# Fitting a nanobody to the acidic strand of a bacterial peptidase

This site on a peptidase from Alphaproteobacteria poses a mixed chemical problem. Along one strand, greasy side chains and backbone hydrogen-bonding groups lie among carboxylates, which are costly to strip of water. A binder has to cover the former while accommodating the latter.

Target: MFRWLCPVVMLALAAPALADDDDHDRARAAVERGAILTLNRILEVAARDTPGRVIDVSLDEDDGRYVYEVEIIGRGGQIVEMKIDAASGRILEREIDD

Starting nanobody: EVQLVESGGGLVEAGGSLRLSCVASGLTIRALDMAWFRQVPGQEREFVSHISGDGGSTYYADSVKGRFTISRDNAKNAMYLQMNELKPDDTAVYYCAALLRVRTGGGIYYLPDFWGQGTQVTVSS

Structure prediction before any mutation:
């Protein structure tokens, strides 16, 4: 399957942090330009909404727009999925699965 | 705050073994794929190994295949690298990294977004 096609790109471009801006990695470049919030900042937003443990995180890119998707197991055992606008940190969608 | 802390490095003779550990805090590593990288001073960081969040898929650089084994224990919030048949060329600072999965119209990419501070491995001949 499409298990992991990034290692070659990440290896070639994720070498020393000083070389990050010549990467093929659009997401890293967007963070470095200040176009999107870092994952640490997004995790803070998510934790304020739903205290608990993060169990999945991904970043979706669609036509230059970035959305973080975060899943948290809340303290009551519920799973909360959030879509957070990567540029602003605003929660766009919030869904609770029992 | 997310922290990754490596341990288990040291000095070992060629042919020997070491086991590296990476323990995470501030983040449940189940949420992320994890990887090991290594770096020799003056060179770029080199990919060593990658393990999926559920532990079902593992990947290795050609230079370490068959000698290194990556594993994770999500209950302990830890990842490991068993390093056997060590060679002087394996000498480096080893870093664990947590990988952010990035989904785009062109495919899925992994971005090493969190790094540990590294542990030195020195293999004497």
């Amino acid at each position: 399957m499409f298990r992991w096609l990034c290692p070659v790109v990440m290896l070639a471009l994720a070498a020393p942090a000083l070389a990050d801006d010549d990467d093929h990695d659009r997401a890293r470049a967007a963070v470095e330009r200040g176009a999107i919030l870092t994952l640490n900042r997004i995790l803070e937003v998510a934790a304020r909404d739903t205290p608990g443990r993060v169990i999945d995180v991904s970043l979706d890119e669609d036509d230059g727009r970035y959305v973080y998707e975060v899943e948290i197991i809340g303290r009551g055992g519920q799973i909360v999925e959030m879509k957070i606008d990567a540029a602003s940190g605003r929660i766009l969608e919030r869904e609770i699965d029992d | 705050e997310v922290q990754l802390v490596e341990s288990g490095g040291g000095l070992v003779e060629a042919g020997g073994s070491l086991r590296l550990s990476c323990v995470a805090s501030g983040l449940t590593i189940r949420a992320l794929d994890m990887a090991w990288f290594r770096q020799v001073p003056g060179q770029e960081r080199e990919f060593v190994s990658h393990i999926s969040g559920d532990g079902g898929s593992t990947y290795y650089a050609d230079s370490v295949k068959g000698r290194f084994t990556i594993s994770r224990d999500n209950a302990k919030n830890a990842m490991y690298l068993q390093m056997n048949e060590l060679k002087p060329d394996d000498t480096a600072v080893y870093y664990c990294a947590a990988l952010l999965r990035v989904r785009t119209g062109g495919g899925i990419y992994y971005l090493p977004d969190f790094w540990g501070q590294g542990t030195q491995v020195t293999v004497s001949s």

Numbering runs sequentially along each chain, without an antibody scheme. All structures here, and every gain, loss or tie, come from computation rather than measurement.

At the start, the binder's CDR3 pairs its backbone with target Leu59 and Glu61, while CDR1 covers target Val54 to Val57. Each mutant is built on, and compared with, the best design so far. All substitutions are in the binder.

## Tyrosine 59 to leucine, arginine 103 to glutamine, aspartate 113 to proline

The predicted effect is strongly negative. Arg103 in CDR3 originally forms salt bridges with target Asp60 and Glu69, while the other two residues only graze the target. Glutamine removes that charge and proline restricts the loop, but without a reliable model of the complex, neither can be blamed.

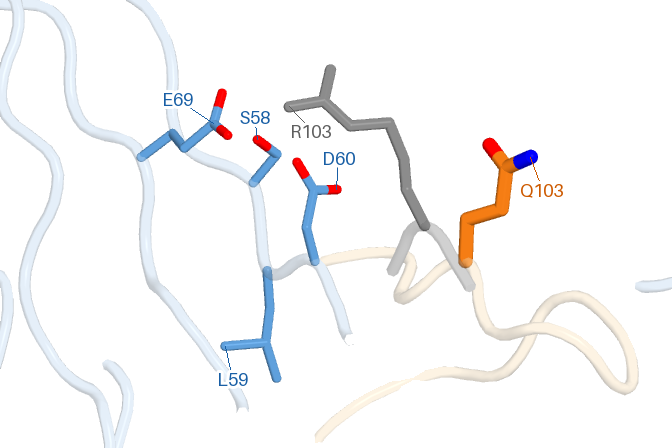
Arginine 103 to glutamine near target Asp60 and Glu69, with the old side chain gray, the new one orange and target residues blue. Throughout, dashed lines are the polar contacts of just the one model drawn; the discussion ignores those that don't recur across predictions.

## Isoleucine 108 to leucine, leucine 111 to threonine

This pair is predicted to be very damaging, and no dependable binding mode emerges. Of these CDR3 residues, Ile108 makes little contact, whereas Leu111 rests against target Arg28. Smaller, polar threonine may cover that side chain less well.

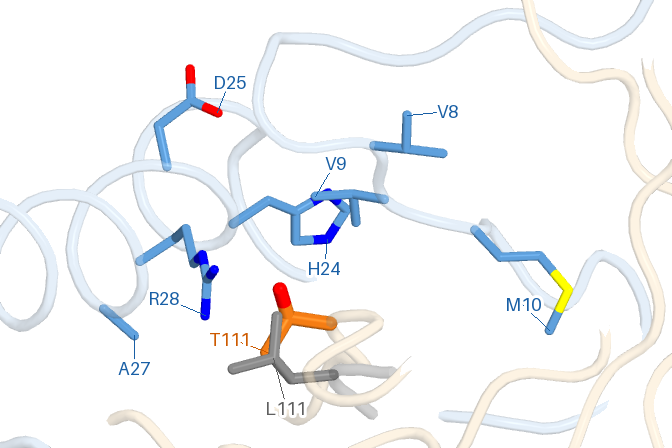
Leucine 111 to threonine near target Asp25, Ala27 and Arg28.

## Leucine 99 to phenylalanine, leucine 100 to tyrosine, arginine 101 to serine

The modelled interface deteriorates sharply, leaving the binder's placement uncertain. Leu99 is peripheral, but Leu100 normally nestles against target Ser58, Leu59 and Tyr68, and Arg101 pairs with target Asp56. Tyrosine may crowd that patch, and serine cannot supply the charge.

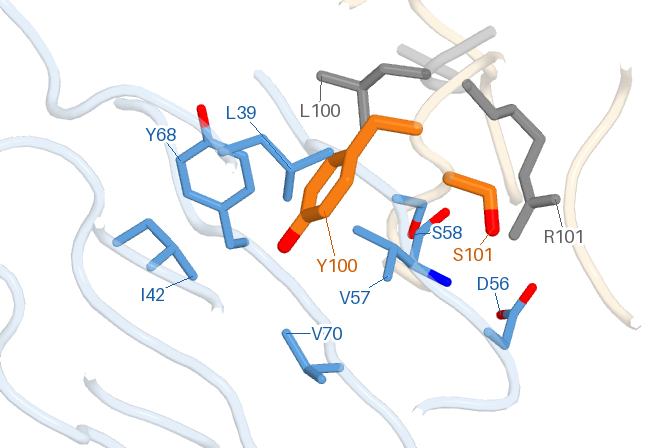
Leucine 100 to tyrosine and arginine 101 to serine, overlaid on the earlier pose near target Asp56, Ser58 and Tyr68.

## Arginine 101 to serine, tyrosine 110 to phenylalanine, leucine 111 to isoleucine

A large loss is predicted. Ser101 keeps the backbone hydrogen bond to target Leu59 but loses the salt bridge to Asp56. As the binder moves, Phe110 only brushes target Trp4, and Ile111 trades target Arg28 for His24. The missing charge is one plausible cause.

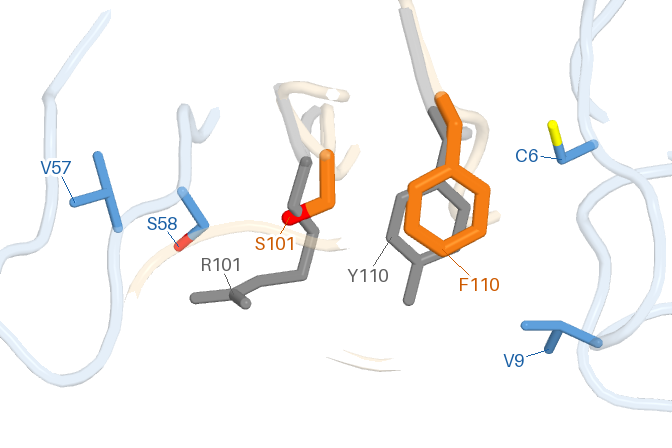
Tyrosine 110 to phenylalanine and arginine 101 to serine near target Val9, Val57 and Ser58, with the old binder overlaid on the new pose.

## Leucine 32 to valine, arginine 103 to tyrosine, aspartate 113 to glutamate

The modelled interface improves, and this mutant becomes the best design so far. Tyr103 gives up the salt bridges but keeps the backbone pairing and lies against target Ser58. The longer Glu113 reaches target Leu39 more fully. In CDR1, Val32 eases away from target Val57, whose backbone gains hydrogen bonds from binder Ala31 and Arg101. A snugger strand pairing may outweigh the lost charge.

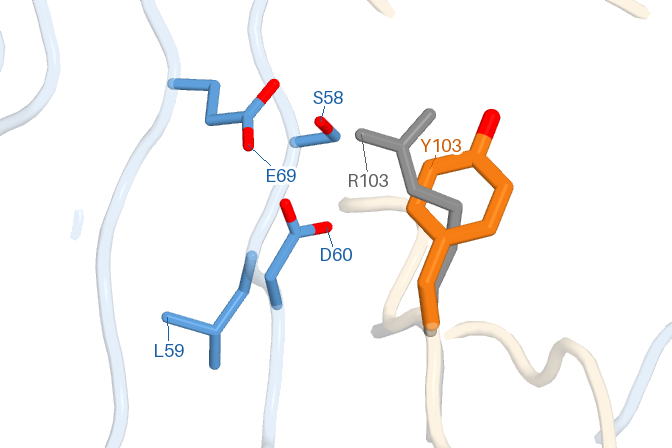
Arginine 103 to tyrosine beside target Ser58, Asp60 and Glu69.

## Tyrosine 103 to lysine, threonine 104 to arginine, isoleucine 108 to valine

These substitutions are predicted to be advantageous and are carried forward. Lys103 restores a salt bridge to target Glu69 with the backbone pairing intact. Position 104 leaves target Asp23 to form a salt bridge with Glu61, which also gains a hydrogen bond from binder Tyr109. Val108 stays marginal. Matching this acidic stretch with positive charge probably helps, though individual shares are unknown.

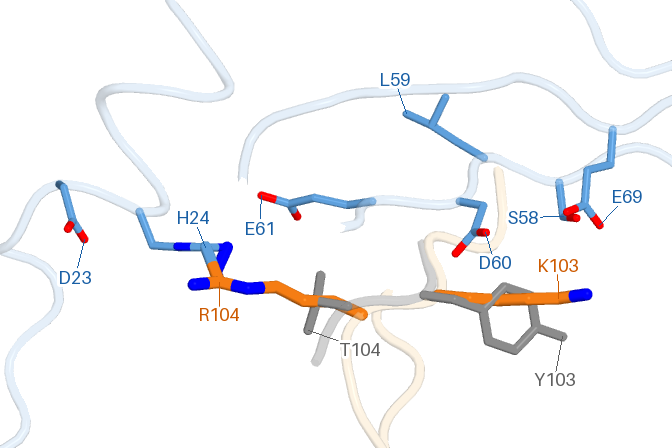
Tyrosine 103 to lysine and threonine 104 to arginine near target Asp23, Glu61 and Glu69.

## Valine 32 to phenylalanine, tyrosine 109 to threonine

The pair is predicted to be tolerated, with no clear gain, so it is not kept. Phe32 reaches target Leu39, while Thr109 loses the hydrogen bond to target Glu61 and most contact with Leu5. These changes may cancel, or both may matter little.

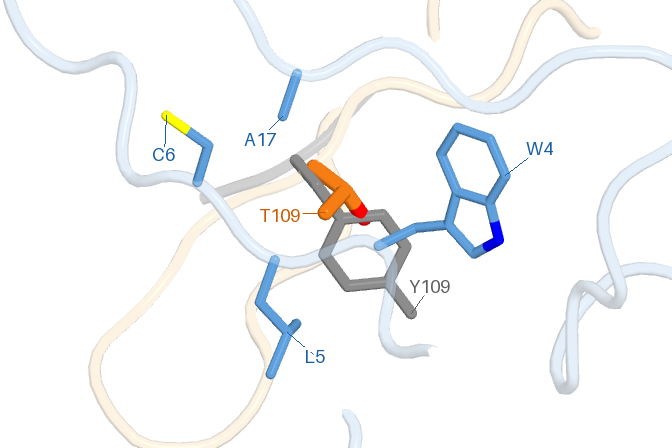
Tyrosine 109 to threonine near target Trp4 and Leu5, with the old binder overlaid on the new pose.

## Tyrosine 59 to methionine, arginine 104 to histidine, valine 108 to tryptophan

Here the predicted effect is negative. Mostly neutral His104 hydrogen-bonds to target Asp23 and Glu61 in place of the salt bridge, plausibly a poorer exchange. Met59 in CDR2 loses contact with target Phe2, and Trp108 adds bulk yet only skims target Ala19.

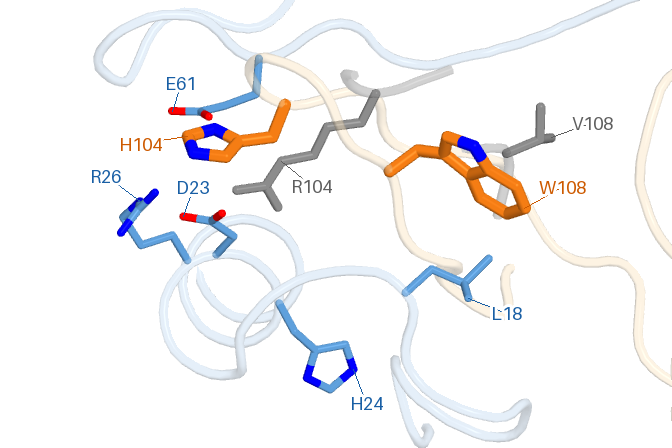
Arginine 104 to histidine and valine 108 to tryptophan near target Leu18, Asp23 and Glu61.

## Histidine 50 to phenylalanine, glutamate 113 to tyrosine

Modelling indicates a severe deterioration. Phe50 in CDR2 loses histidine's contact with target Trp4, while Tyr113 still meets target Leu39. The binder shifts, pulling Ala31 off target Val54, Ile55 and Asp56. That loss may matter more than either local change.

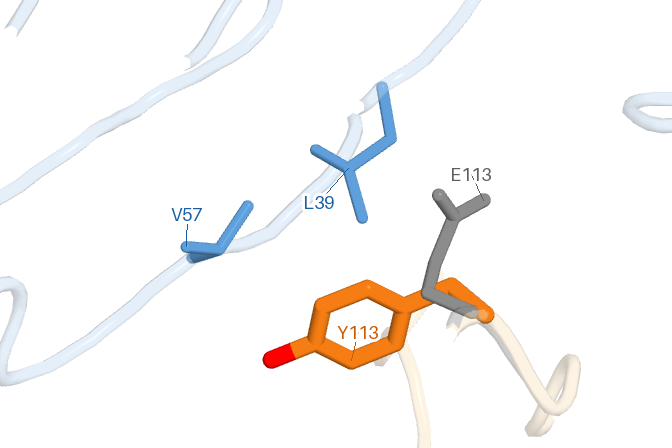
Glutamate 113 to tyrosine near target Leu39 and Val57, with the old binder overlaid on the new pose.

## Valine 102 to arginine, arginine 104 to tyrosine, tyrosine 109 to tryptophan

This mutant is predicted to fare far worse, with no trustworthy docked structure. Arginine puts charge where Val102 covers hydrophobic target Leu59, and the other substitutions remove groups that bond to target Glu61. Positive charge probably helps only where it meets an acid.

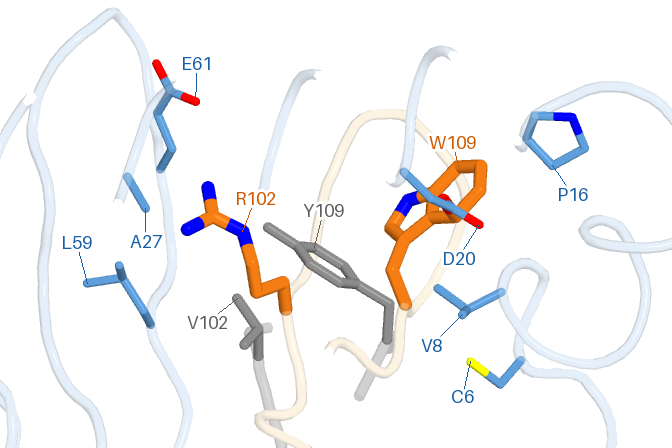
Tyrosine 109 to tryptophan and valine 102 to arginine near target Leu59 and Glu61.

## Leucine 111 to histidine, phenylalanine 114 to aspartate

The predicted damage is large. Phe114 in CDR3 had covered target Leu39 and Asn40, but Asp114 pairs with target Arg90 in a different binding mode. His111 loses leucine's light contacts. The new salt bridge does not appear to repay the lost nonpolar surface.

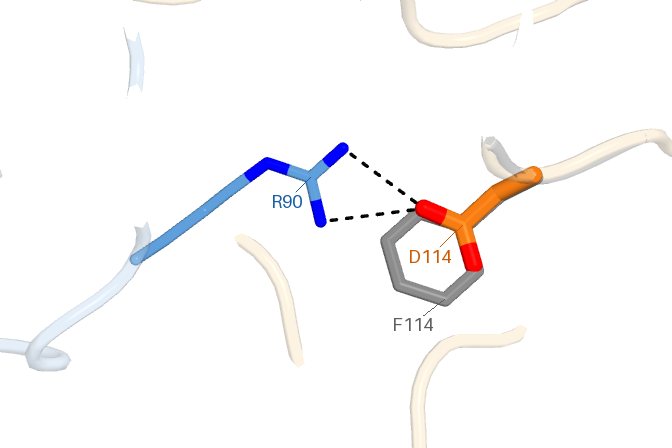
Phenylalanine 114 to aspartate beside target Arg90, with the old binder overlaid on the new pose.

## Valine 102 to isoleucine, tyrosine 109 to threonine

The predicted effect is positive, making this the best design so far. Ile102 stays on target Leu59 with slightly more hydrocarbon, and Thr109 disengages from the target. After a shift, binder Arg104 and Leu111 both reach target Asp25, the arginine through a salt bridge. Thr109 brought no net gain alongside Phe32, which hints at a role for isoleucine without isolating it.

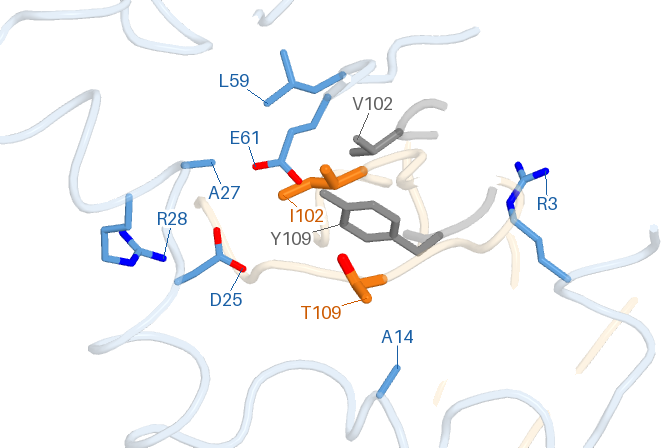
Tyrosine 109 to threonine and valine 102 to isoleucine near target Asp25, Leu59 and Glu61.

## Alanine 31 to leucine, serine 57 to threonine, tyrosine 59 to methionine

The modelled interface deteriorates badly. Leu31 reaches target Leu43 but loses alanine's backbone hydrogen bond to Val57, and the contacts with target Asp25 disappear. The CDR2 substitutions add only glancing contact around target Val8. Leucine may be too large for CDR1 to sit close to the strand.

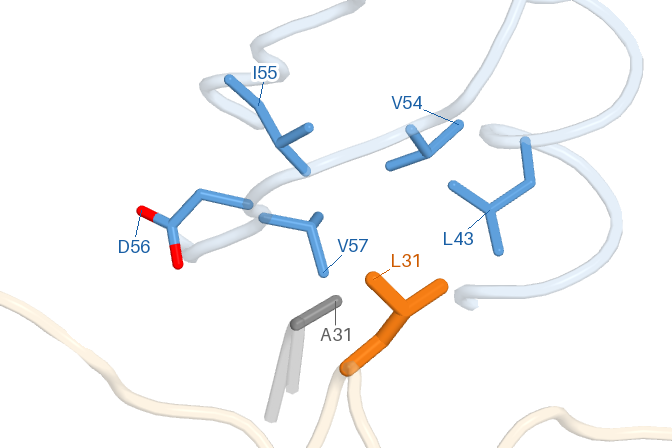
Alanine 31 to leucine among target Leu43, Val54 and Val57.

## Alanine 31 to arginine, tyrosine 59 to aspartate, leucine 100 to methionine

This combination is predicted to be highly damaging, and the binder finds no convincing position. Tyr59 had no lasting contact to lose. Bulk at the close-fitting Ala31, or flexible methionine replacing Leu100 against target Leu59 and Tyr68, are likelier explanations.

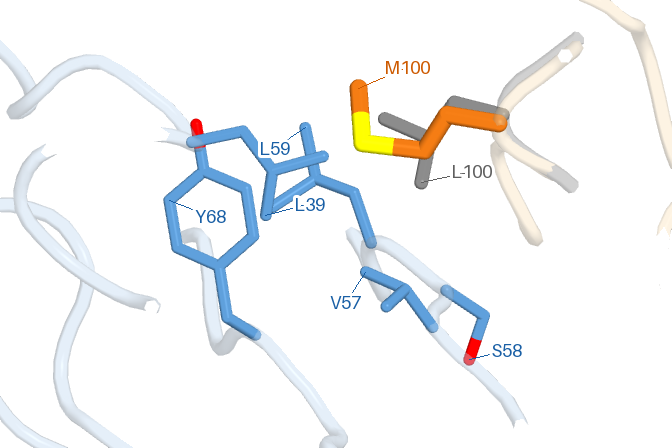
Leucine 100 to methionine near target Ser58, Leu59 and Tyr68.

## Arginine 101 to glutamine, glycine 105 to lysine, phenylalanine 114 to tyrosine

A steep decline is predicted. Gln101 retains the backbone pairing with target Leu59 but loses the bonds to Asp56 and Val57. Lys105 forms no salt bridge with nearby target Glu61, and Tyr114 swaps its cover of target Leu39 for a hydrogen bond to Asn40. Binder Ala31 and Lys103 also lose bonds, suggesting a general loosening along the strand.

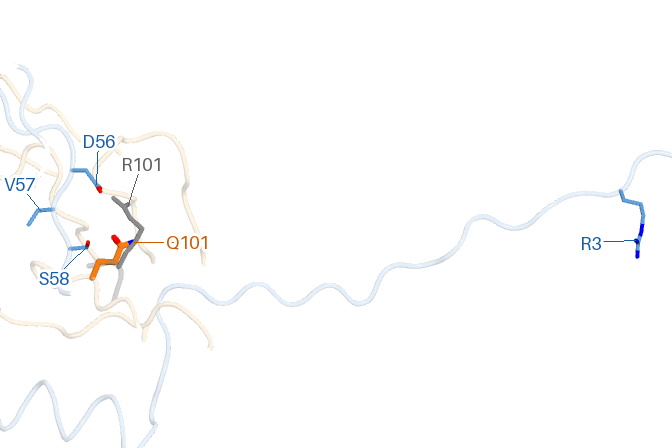
Arginine 101 to glutamine beside target Asp56, Val57 and Ser58.

## Leucine 99 to glycine, arginine 101 to tyrosine, valine 108 to isoleucine

The predicted effect is very negative, with no credible arrangement of the complex. Leu99 and Val108 contribute little direct contact, although glycine could slacken CDR3. Tyr101 cannot reproduce arginine's salt bridge to target Asp56.

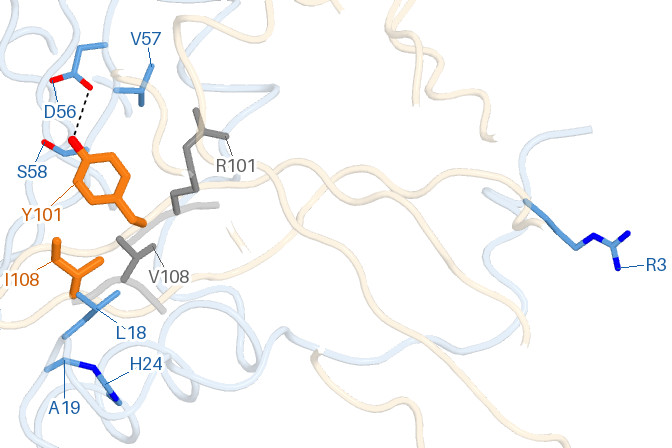
Arginine 101 to tyrosine and valine 108 to isoleucine near target Ala19, Asp56 and Val57.

## What this target wants from a binder

The best design overall carries Val32, Ile102, Lys103, Arg104, Val108, Thr109 and Glu113. It is predicted to be far better than the start, and its interface is modelled with confidence.

Final nanobody: EVQLVESGGGLVEAGGSLRLSCVASGLTIRAVDMAWFRQVPGQEREFVSHISGDGGSTYYADSVKGRFTISRDNAKNAMYLQMNELKPDDTAVYYCAALLRIKRGGGVTYLPEFWGQGTQVTVSS

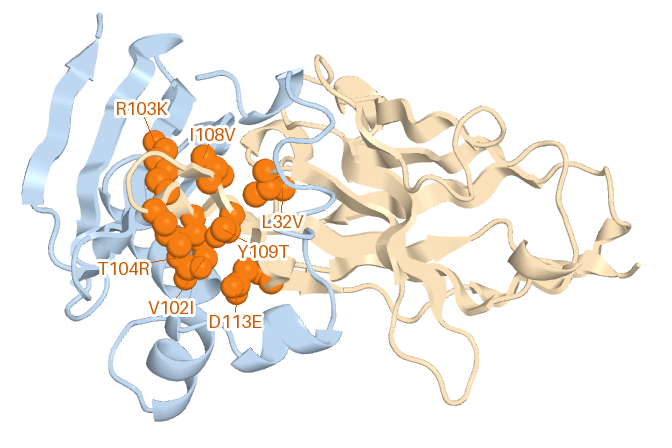
The final complex, with the target pale blue, the binder pale orange and side chains that differ from the start as orange spheres.

The predictions favor a binder that follows the target strand closely, with backbone hydrogen bonds from positions 31, 101 and 103 to target Val57, Leu59 and Glu61. They favor long cationic side chains facing the acids: Arg101 at target Asp56, Lys103 at Glu69, and Arg104 at Glu61 and Asp25. Position 103 also accepts tyrosine, whereas every mutant lacking Arg101 fares far worse.

The nonpolar contacts appear to need a small Ala31 against target Val54 and Ile55, aliphatic Leu100 and Ile102 around target Leu59, Leu111 near target Arg28, and Phe114 over target Leu39.

The models argue against bulk at 31, replacing Leu100, neutralizing 101 or 104, and putting polar or charged groups at 102, 111 or 114. Since substitutions always come in groups, each of these preferences remains an inference.